Editing a minibinder against serine O-acetyltransferase

The target is serine O-acetyltransferase from Lactobacillus.

Target sequence: MATEEKYGTNLTFYAYIKDGISRYLLMLRIRELCQYRLNNDTAGIKKLALRLLNHFLRKRIIKLGIKLGFDISINSVVPGIRIDHYGFLAINEKASVGMNCHIYGDVTIGIQNSKDKKGPKLGDNVTIGAGARILGPIRVASNTIIGANAVVIKDVDIEGSIVAGVPAKVIEKNMEK

Starting binder: FEFTEKDEEEMRKLVRLLNDGLGFNIDEDELMEALREAESEDEYEEVLLRFLIKAFREIDNAD

Folding the sequences together gives this model.
Amino acid sequence: MATEEKYGTNLTFYAYIKDGISRYLLMLRIRELCQYRLNNDTAGIKKLALRLLNHFLRKRIIKLGIKLGFDISINSVVPGIRIDHYGFLAINEKASVGMNCHIYGDVTIGIQNSKDKKGPKLGDNVTIGAGARILGPIRVASNTIIGANAVVIKDVDIEGSIVAGVPAKVIEKNMEK
Amino acid sequence: FEFTEKDEEEMRKLVRLLNDGLGFNIDEDELMEALREAESEDEYEEVLLRFLIKAFREIDNAD
Repeated sequence: MATEEKYGTNLTFYAYIKDGISRYLLMLRIRELCQYRLNNDTAGIKKLALRLLNHFLRKRIIKLGIKLGFDISINSVVPGIRIDHYGFLAINEKASVGMNCHIYGDVTIGIQNSKDKKGPKLGDNVTIGAGARILGPIRVASNTIIGANAVVIKDVDIEGSIVAGVPAKVIEKNMEK
Repeated sequence: FEFTEKDEEEMRKLVRLLNDGLGFNIDEDELMEALREAESEDEYEEVLLRFLIKAFREIDNAD
């Protein structure tokens, strides 16, 4: 690989950005940093530079998102998220997804009604099966496993639960803590 | 995929603003050469992210 040596970069950097999903997530992280700095004080040319970089990356994210099927708002997912597949994935800005969650694809995490003030709040280490819909102002406890094609519209209060079905119901409690 | 002279002009303007406003040290000519070598949108994005990540790291290390 000549690119690494030509630009003086290491293999870790190179491997990280070769995967389209990883590039998408990286661009989201950079946009979040830009927005944070814009919210916390900037003036003059620094403010302009941050706004233009944010705008530029937003356009790139939309373009890559169309290819991947992703529509993920900034500040909706935290580091450690694992997304295995290209394909439809929408995560609304009112939703939050905790650390180390695993999403299999063809998933919607969003509000149920345009008037909702809050979206789904998922804890840490939640596994989300392909085709799942997680909708409304609900809470999903950490370590929950959401079955494929499940429609989760009610709170899942017990950590380690396994939920499935339309509408989703608890079918097994995997962990209590 | 095509990186035109117009695209290059616009990117140089962006880079100058980023260097002036954020304190980056992105080498315009080096970036343009790398972008001209890209053969796909994926390679273009890889080049851009490489230079941006390097620029952010350099600012963090300058503390």

All the structures and outcomes here are computed predictions, and none has been tested by experiment.

After the binder edit E46->Q, does binding to the target go down? Prediction: Yes, it goes down. In the starting design, E46 on the binder's third helix lies against target I17 and K18 and forms a salt bridge with target R23. Glutamine has a similar shape without the charge, but the mutant has no reliable pose to show whether that is the cause. The starting design remains the running best.

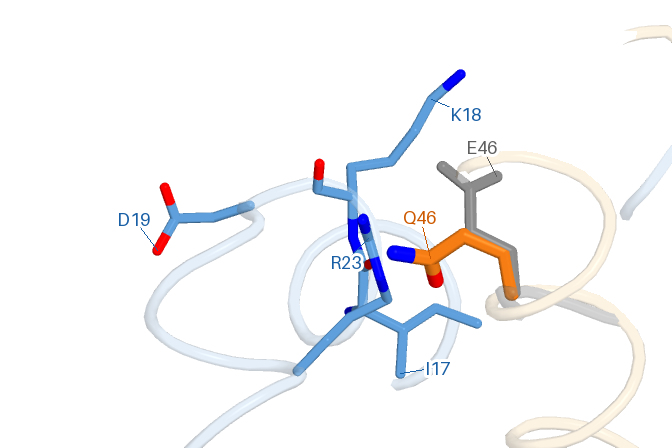
E46->Q laid onto the earlier pose near target I17, K18 and R23, with the old side chain gray, the new one orange and target residues blue. Here and below, any dashes link polar atoms that lie close in one sampled model; some don't hold up in repeat predictions, and the text doesn't count them.

What does L17->V/M32->I/E37->D do to affinity for the target? Prediction: It raises it greatly. On the binder's first helix, L17 touches target I45, L48, A49 and L52, and the shorter valine keeps all but I45. Binder positions 32 and 37, on the second helix, make no lasting target contact before or after. Valine may fit this nonpolar patch more comfortably, though the credit cannot be divided among the edits. This mutant becomes the running best.

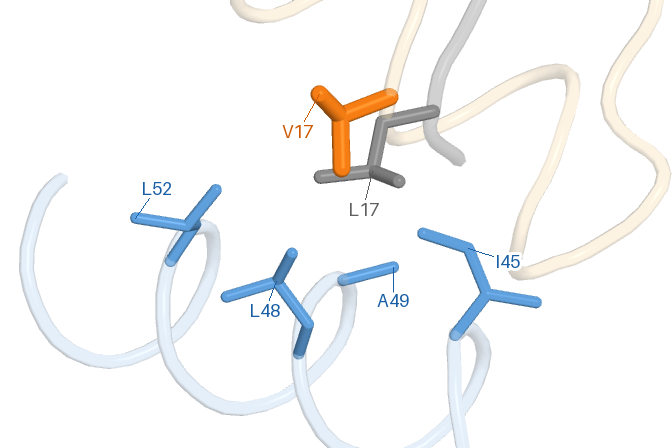
L17->V with target I45, L48, A49 and L52.

What happens to binding in the L49->I mutant? Prediction: It likely falls a long way. Binder L49, on the third helix, nestles against target R23, L26 and M27, whereas the mutant cannot be placed with confidence. Isoleucine is just as large and greasy but branches closer to the backbone, which suggests that shape matters here. Leucine stays.

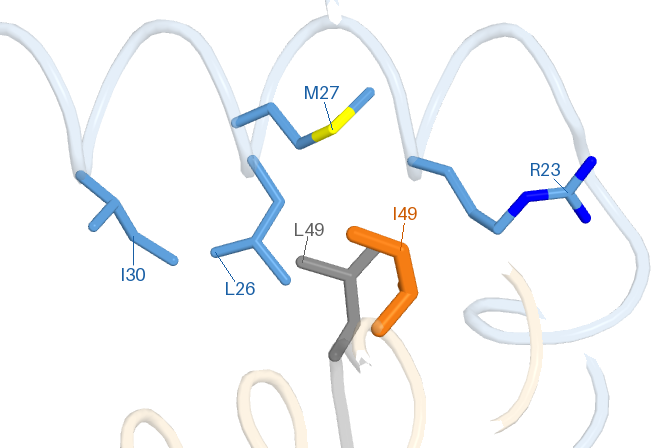
L49->I with target R23, L26, M27 and I30.

Is the L49->A mutant a stronger binder? Prediction: No, it is a much weaker one, and its pose is uncertain. Alanine suits a helix, but its methyl group probably cannot fill the space that leucine occupies against target R23, L26 and M27. The edit is dropped.

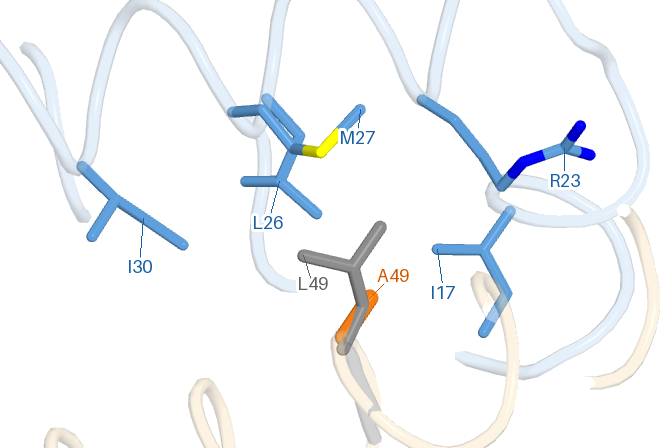
L49->A laid onto the earlier pose near target R23, L26 and M27.

Is L49->E bad news for binding? Prediction: Yes, very bad news. No dependable pose emerges. Glutamate could in principle pair with target R23, but it would also put a charge where leucine meets the nonpolar target L26 and M27, probably a poor trade. The running best is unchanged.

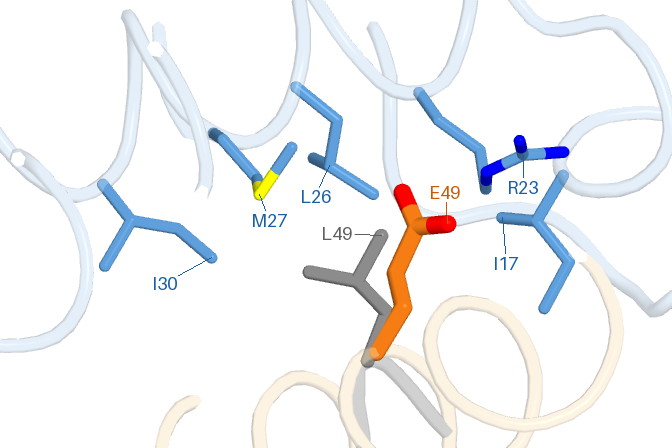
L49->E laid onto the earlier pose near target R23, L26 and M27.

What is the expected binding outcome of F56->W? Prediction: Probably diminished binding. Binder F56, late in the third helix, rests on target I30, L33 and L53. Tryptophan keeps L33 but exchanges the others for target C34 and R37. The larger ring seems to sit outside the nonpolar spot that phenylalanine fills, and it is not kept.

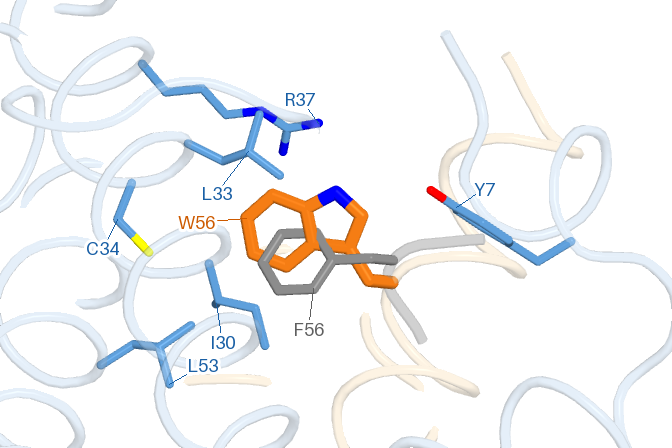
F56->W with target I30, L33, C34, R37 and L53.

After L14->M, does binding go down? Prediction: No, it goes up instead. At this position on the binder's first helix, leucine and methionine both touch target L52 and F56. Elsewhere, binder I53 gains a contact with target F13. Flexible methionine may let the surfaces settle together better, although its own partners do not explain the gain. M14 joins the running best.

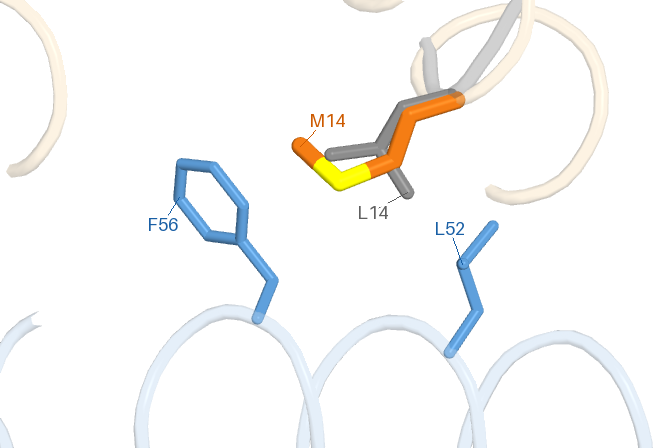
L14->M with target L52 and F56.

What does L48->V do to affinity? Prediction: It raises it. Binder position 48, on the third helix, lies against target F56 both before and after, so the contacts offer no clear reason. A more compact nonpolar side chain may simply leave the ring more room. V48 is carried forward.

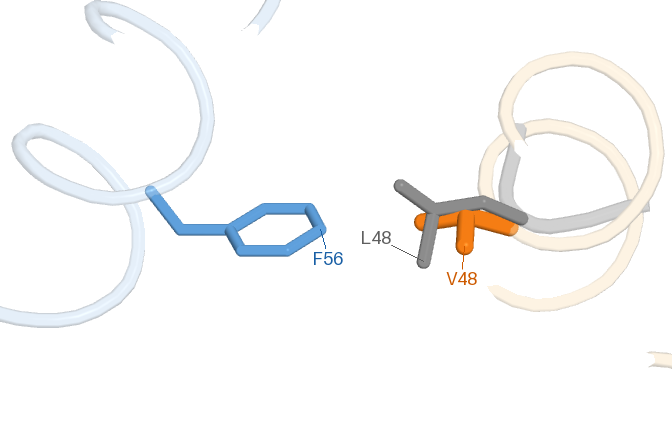
L48->V with target F56.

What happens to binding in the I53->W mutant? Prediction: It likely drops sharply. Binder I53, on the third helix, touches target F13 and L26, while tryptophan keeps only F13. Binder F56 also loses its contact with target L33. The bulky ring appears to disturb the packing around it, so isoleucine is retained.

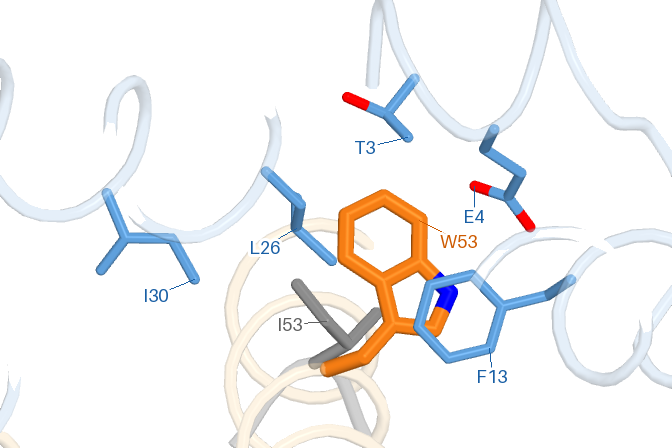
I53->W with target F13, L26 and I30.

Is the E46->R mutant a stronger binder? Prediction: No, it binds about as well. In the running best, binder E46 touches target I17, K18 and R23 and forms salt bridges with K18 and R23. Arginine still lies against I17 and R23, but brings its positive charge close to that of R23, and binder R50 loses touch with target Y14.

Since reversing the charge is tolerated, those salt bridges look dispensable in this design, and lost charge alone is a doubtful explanation for the earlier glutamine result. The running best keeps E46.

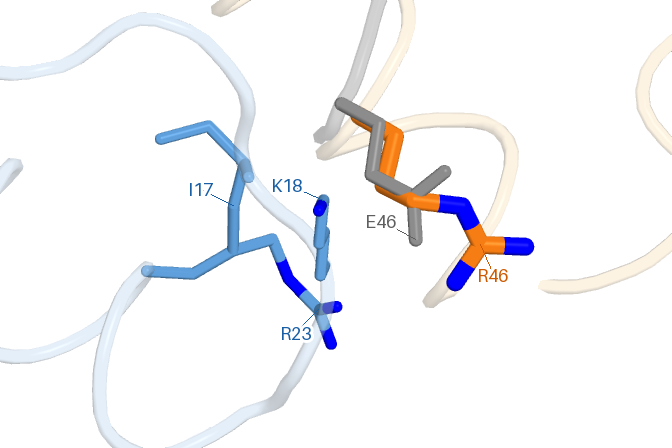
E46->R with target I17, K18 and R23.

Is G21->A/E41->W/L52->R bad news for binding? Prediction: Yes, very bad news. Before the edits, binder G21 on the first helix only grazes target I45, K46 and A49. On the third helix, binder E41 forms salt bridges with target R60 and K63, and binder L52 meets target L53. The mutant has no trustworthy pose. Removing an acid and putting a charge into nonpolar packing are both plausible causes, but neither is tested alone. None of the edits is kept.

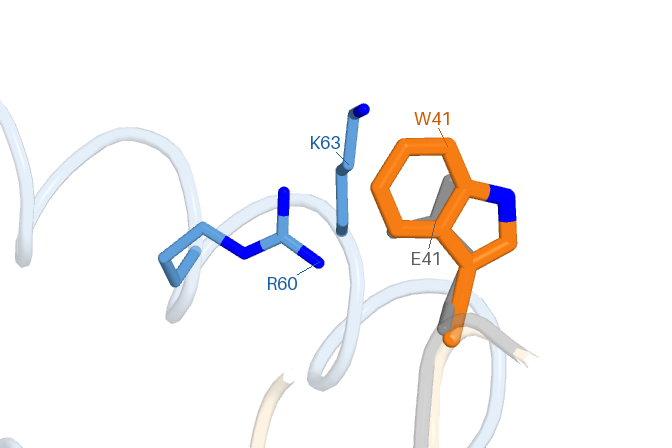
E41->W laid onto the earlier pose near target R60 and K63.

What is the expected binding outcome of V17->M/E45->W/V48->S? Prediction: Probably much diminished binding, with no settled pose. Binder V17 had rested on target L48, A49 and L52, binder E45 had paired with target R23 and R60, and binder V48 had touched target F56. The edits lengthen the first side chain, replace the acid with a large ring and make the last polar. Any of these could be responsible, and the running best stands.

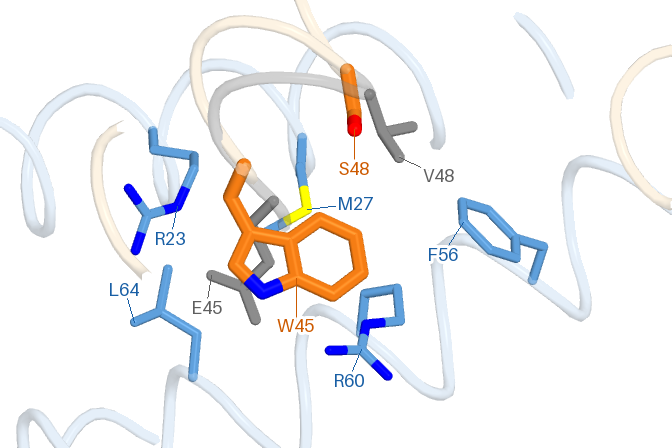
E45->W/V48->S with target R23, F56 and R60.

After G21->K/L49->V/A62->V, does binding go down? Prediction: Yes, steeply, and the mutant's placement is unreliable. Lysine puts a positive charge at binder position 21, where glycine skims target I45, K46 and A49. Binder A62 has no regular target partner to lose. Valine replaces the binder leucine that meets target R23, L26 and M27, and since it branches like isoleucine it is a natural suspect, though an unproven one. The edits are discarded.

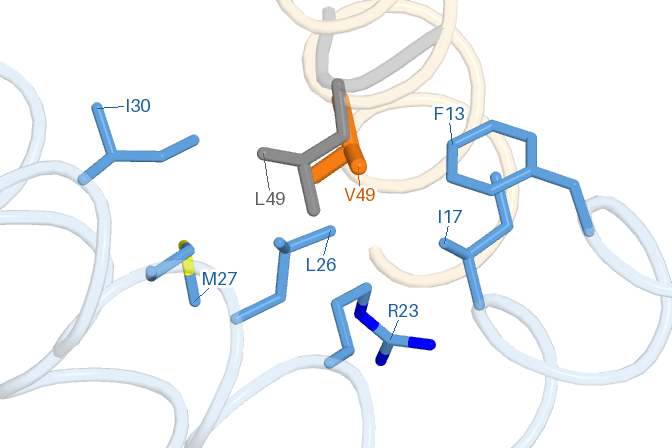
L49->V laid onto the earlier pose near target R23, L26 and M27.

What does E9->R/D37->Q/I53->V do to affinity? Prediction: It leaves it about where it was. Binder positions 9 and 37 make no consistent target contact in either form. Valine at binder position 53 keeps target L26 but gives up target F13, and binder E46 loses its salt bridge with target K18. In this combination, a smaller nonpolar residue at 53 seems acceptable where tryptophan was not. The running best does not change.

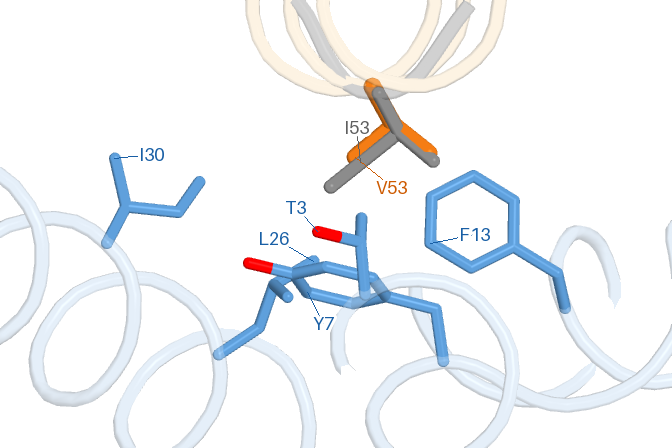
I53->V with target F13, L26 and I30.

What happens to binding in the D42->E mutant? Prediction: It likely goes down. Binder D42, early in the third helix, sits against target R23 and forms salt bridges with it and with target K67. Glutamate keeps only the link to K67. The charge is the same, so the extra methylene probably carries the acid out of position for R23. Aspartate stays.

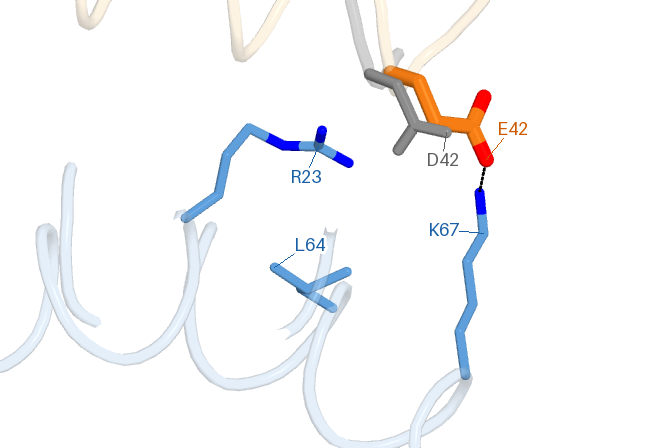
D42->E with target R23, L64 and K67.

Is the V17->F mutant a stronger binder? Prediction: No, it is far weaker. Binder V17 fits against target L48, A49 and L52, but phenylalanine yields no convincing pose. Both side chains are nonpolar, so the likely difficulty is too much bulk where the helices approach each other. Valine is retained.

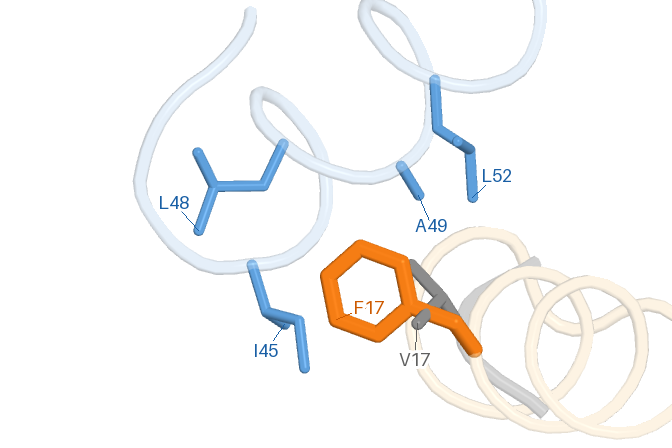
V17->F with target I45, L48, A49 and L52.

Is E41->P/Y44->M/R57->E bad news for binding? Prediction: Yes, very bad news. All of these edits lie on the binder's third helix, where E41 pairs with target R60 and K63, Y44 leans on target F56 and R60, and R57 just brushes target G8, N10 and F13. Where the mutant would sit is unclear. Proline removes an acid and restricts the backbone, methionine removes a ring, and glutamate reverses a charge, but their effects cannot be separated. None is carried forward.

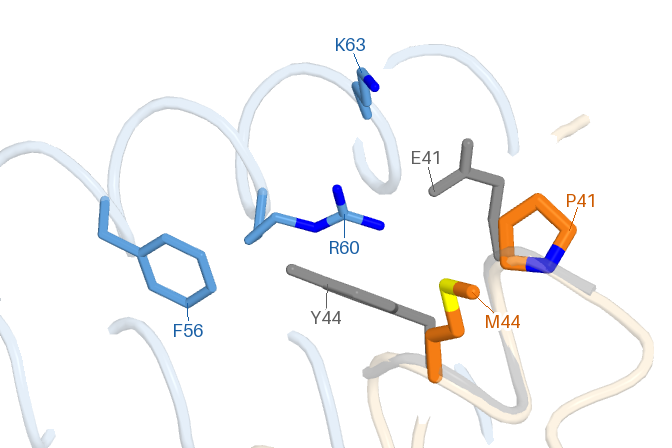
E41->P/Y44->M laid onto the earlier pose near target F56, R60 and K63.

What is the expected binding outcome of L18->W/E45->D/D60->K? Prediction: Probably improved binding. On the binder's first helix, L18 touches only target A49 in the running best, while tryptophan also reaches target L53 and F56. Shortening binder E45 to aspartate preserves its packing and salt bridge with target R60 but loses the bridge to target R23. Binder position 60 has no stable target contact either way, and binder R50 no longer touches target Y14.

The tryptophan's wider nonpolar coverage is an appealing explanation, though no mutant tests it alone. All three edits enter the running best.

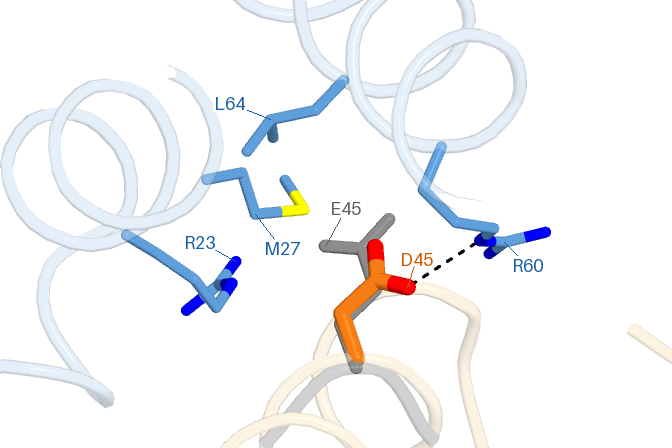
E45->D with target R23, M27, R60 and L64.

After L49->Q, does binding go down? Prediction: Yes, it goes down. The binder adopts a different pose, in which glutamine keeps leucine's contact with target M27, leaves target R23 and L26, and lies against target R60, forming a hydrogen bond with it. That bond apparently does not make up for leucine's nonpolar fit. The edit is not kept.

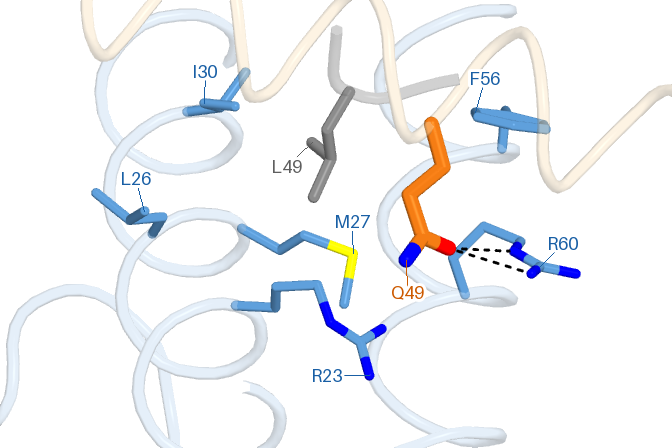
L49->Q with target R23, L26, M27 and R60.

The best design overall carries L14->M/L17->V/L18->W/M32->I/E37->D/E45->D/L48->V/D60->K. It is predicted to bind far better than the starting design, and its interface is modelled with confidence.

Final binder: FEFTEKDEEEMRKMVRVWNDGLGFNIDEDELIEALRDAESEDEYDEVVLRFLIKAFREIKNAD

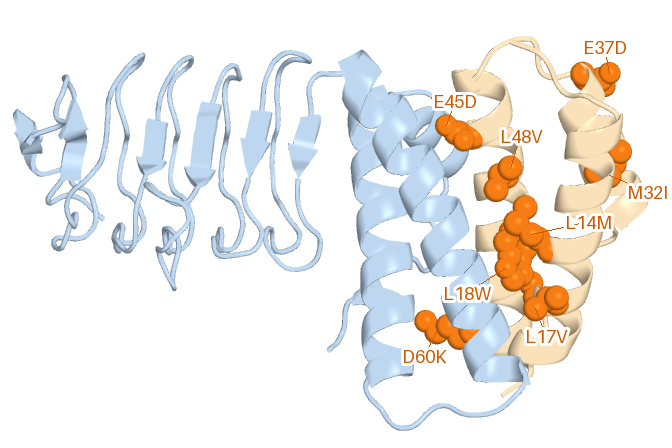
The whole final complex, with the target pale blue, the binder pale orange and the side chains that differ from the start as orange spheres.

For this target, the predictions favor closely fitted nonpolar side chains on the binder's first and third helices. On the first, M11, M14, V17, W18 and L22 together cover target L48, A49, L50, L52, L53 and F56. Methionine is preferred to leucine at binder position 14, position 17 does best with compact valine, and position 18 has room for tryptophan.

On the binder's third helix, the clearest preference is for leucine at 49, against target R23, L26 and M27, since every replacement tried alone lowers predicted binding. Binder Y44 and V48 meet target F56, and binder L52 meets target L53. The predictions also favor isoleucine, or perhaps valine, at binder position 53 beside target L26, and phenylalanine at 56 against target I30 and L33.

Next to this packing, the favored design sets acids against the target's basic residues: binder E41 with target R60 and K63, binder D42 with target R23 and K67, and binder D45 with target R60. Short aspartate is preferred at 42, while 41 and 45 change only alongside other edits, so their needs are less certain. Binder E46 also pairs with target R23, but its charge appears optional.

The predictions argue against phenylalanine at binder position 17, tryptophan at 53 or 56, a longer acid at 42, glutamine at 46, and any smaller, differently branched or polar substitute for L49.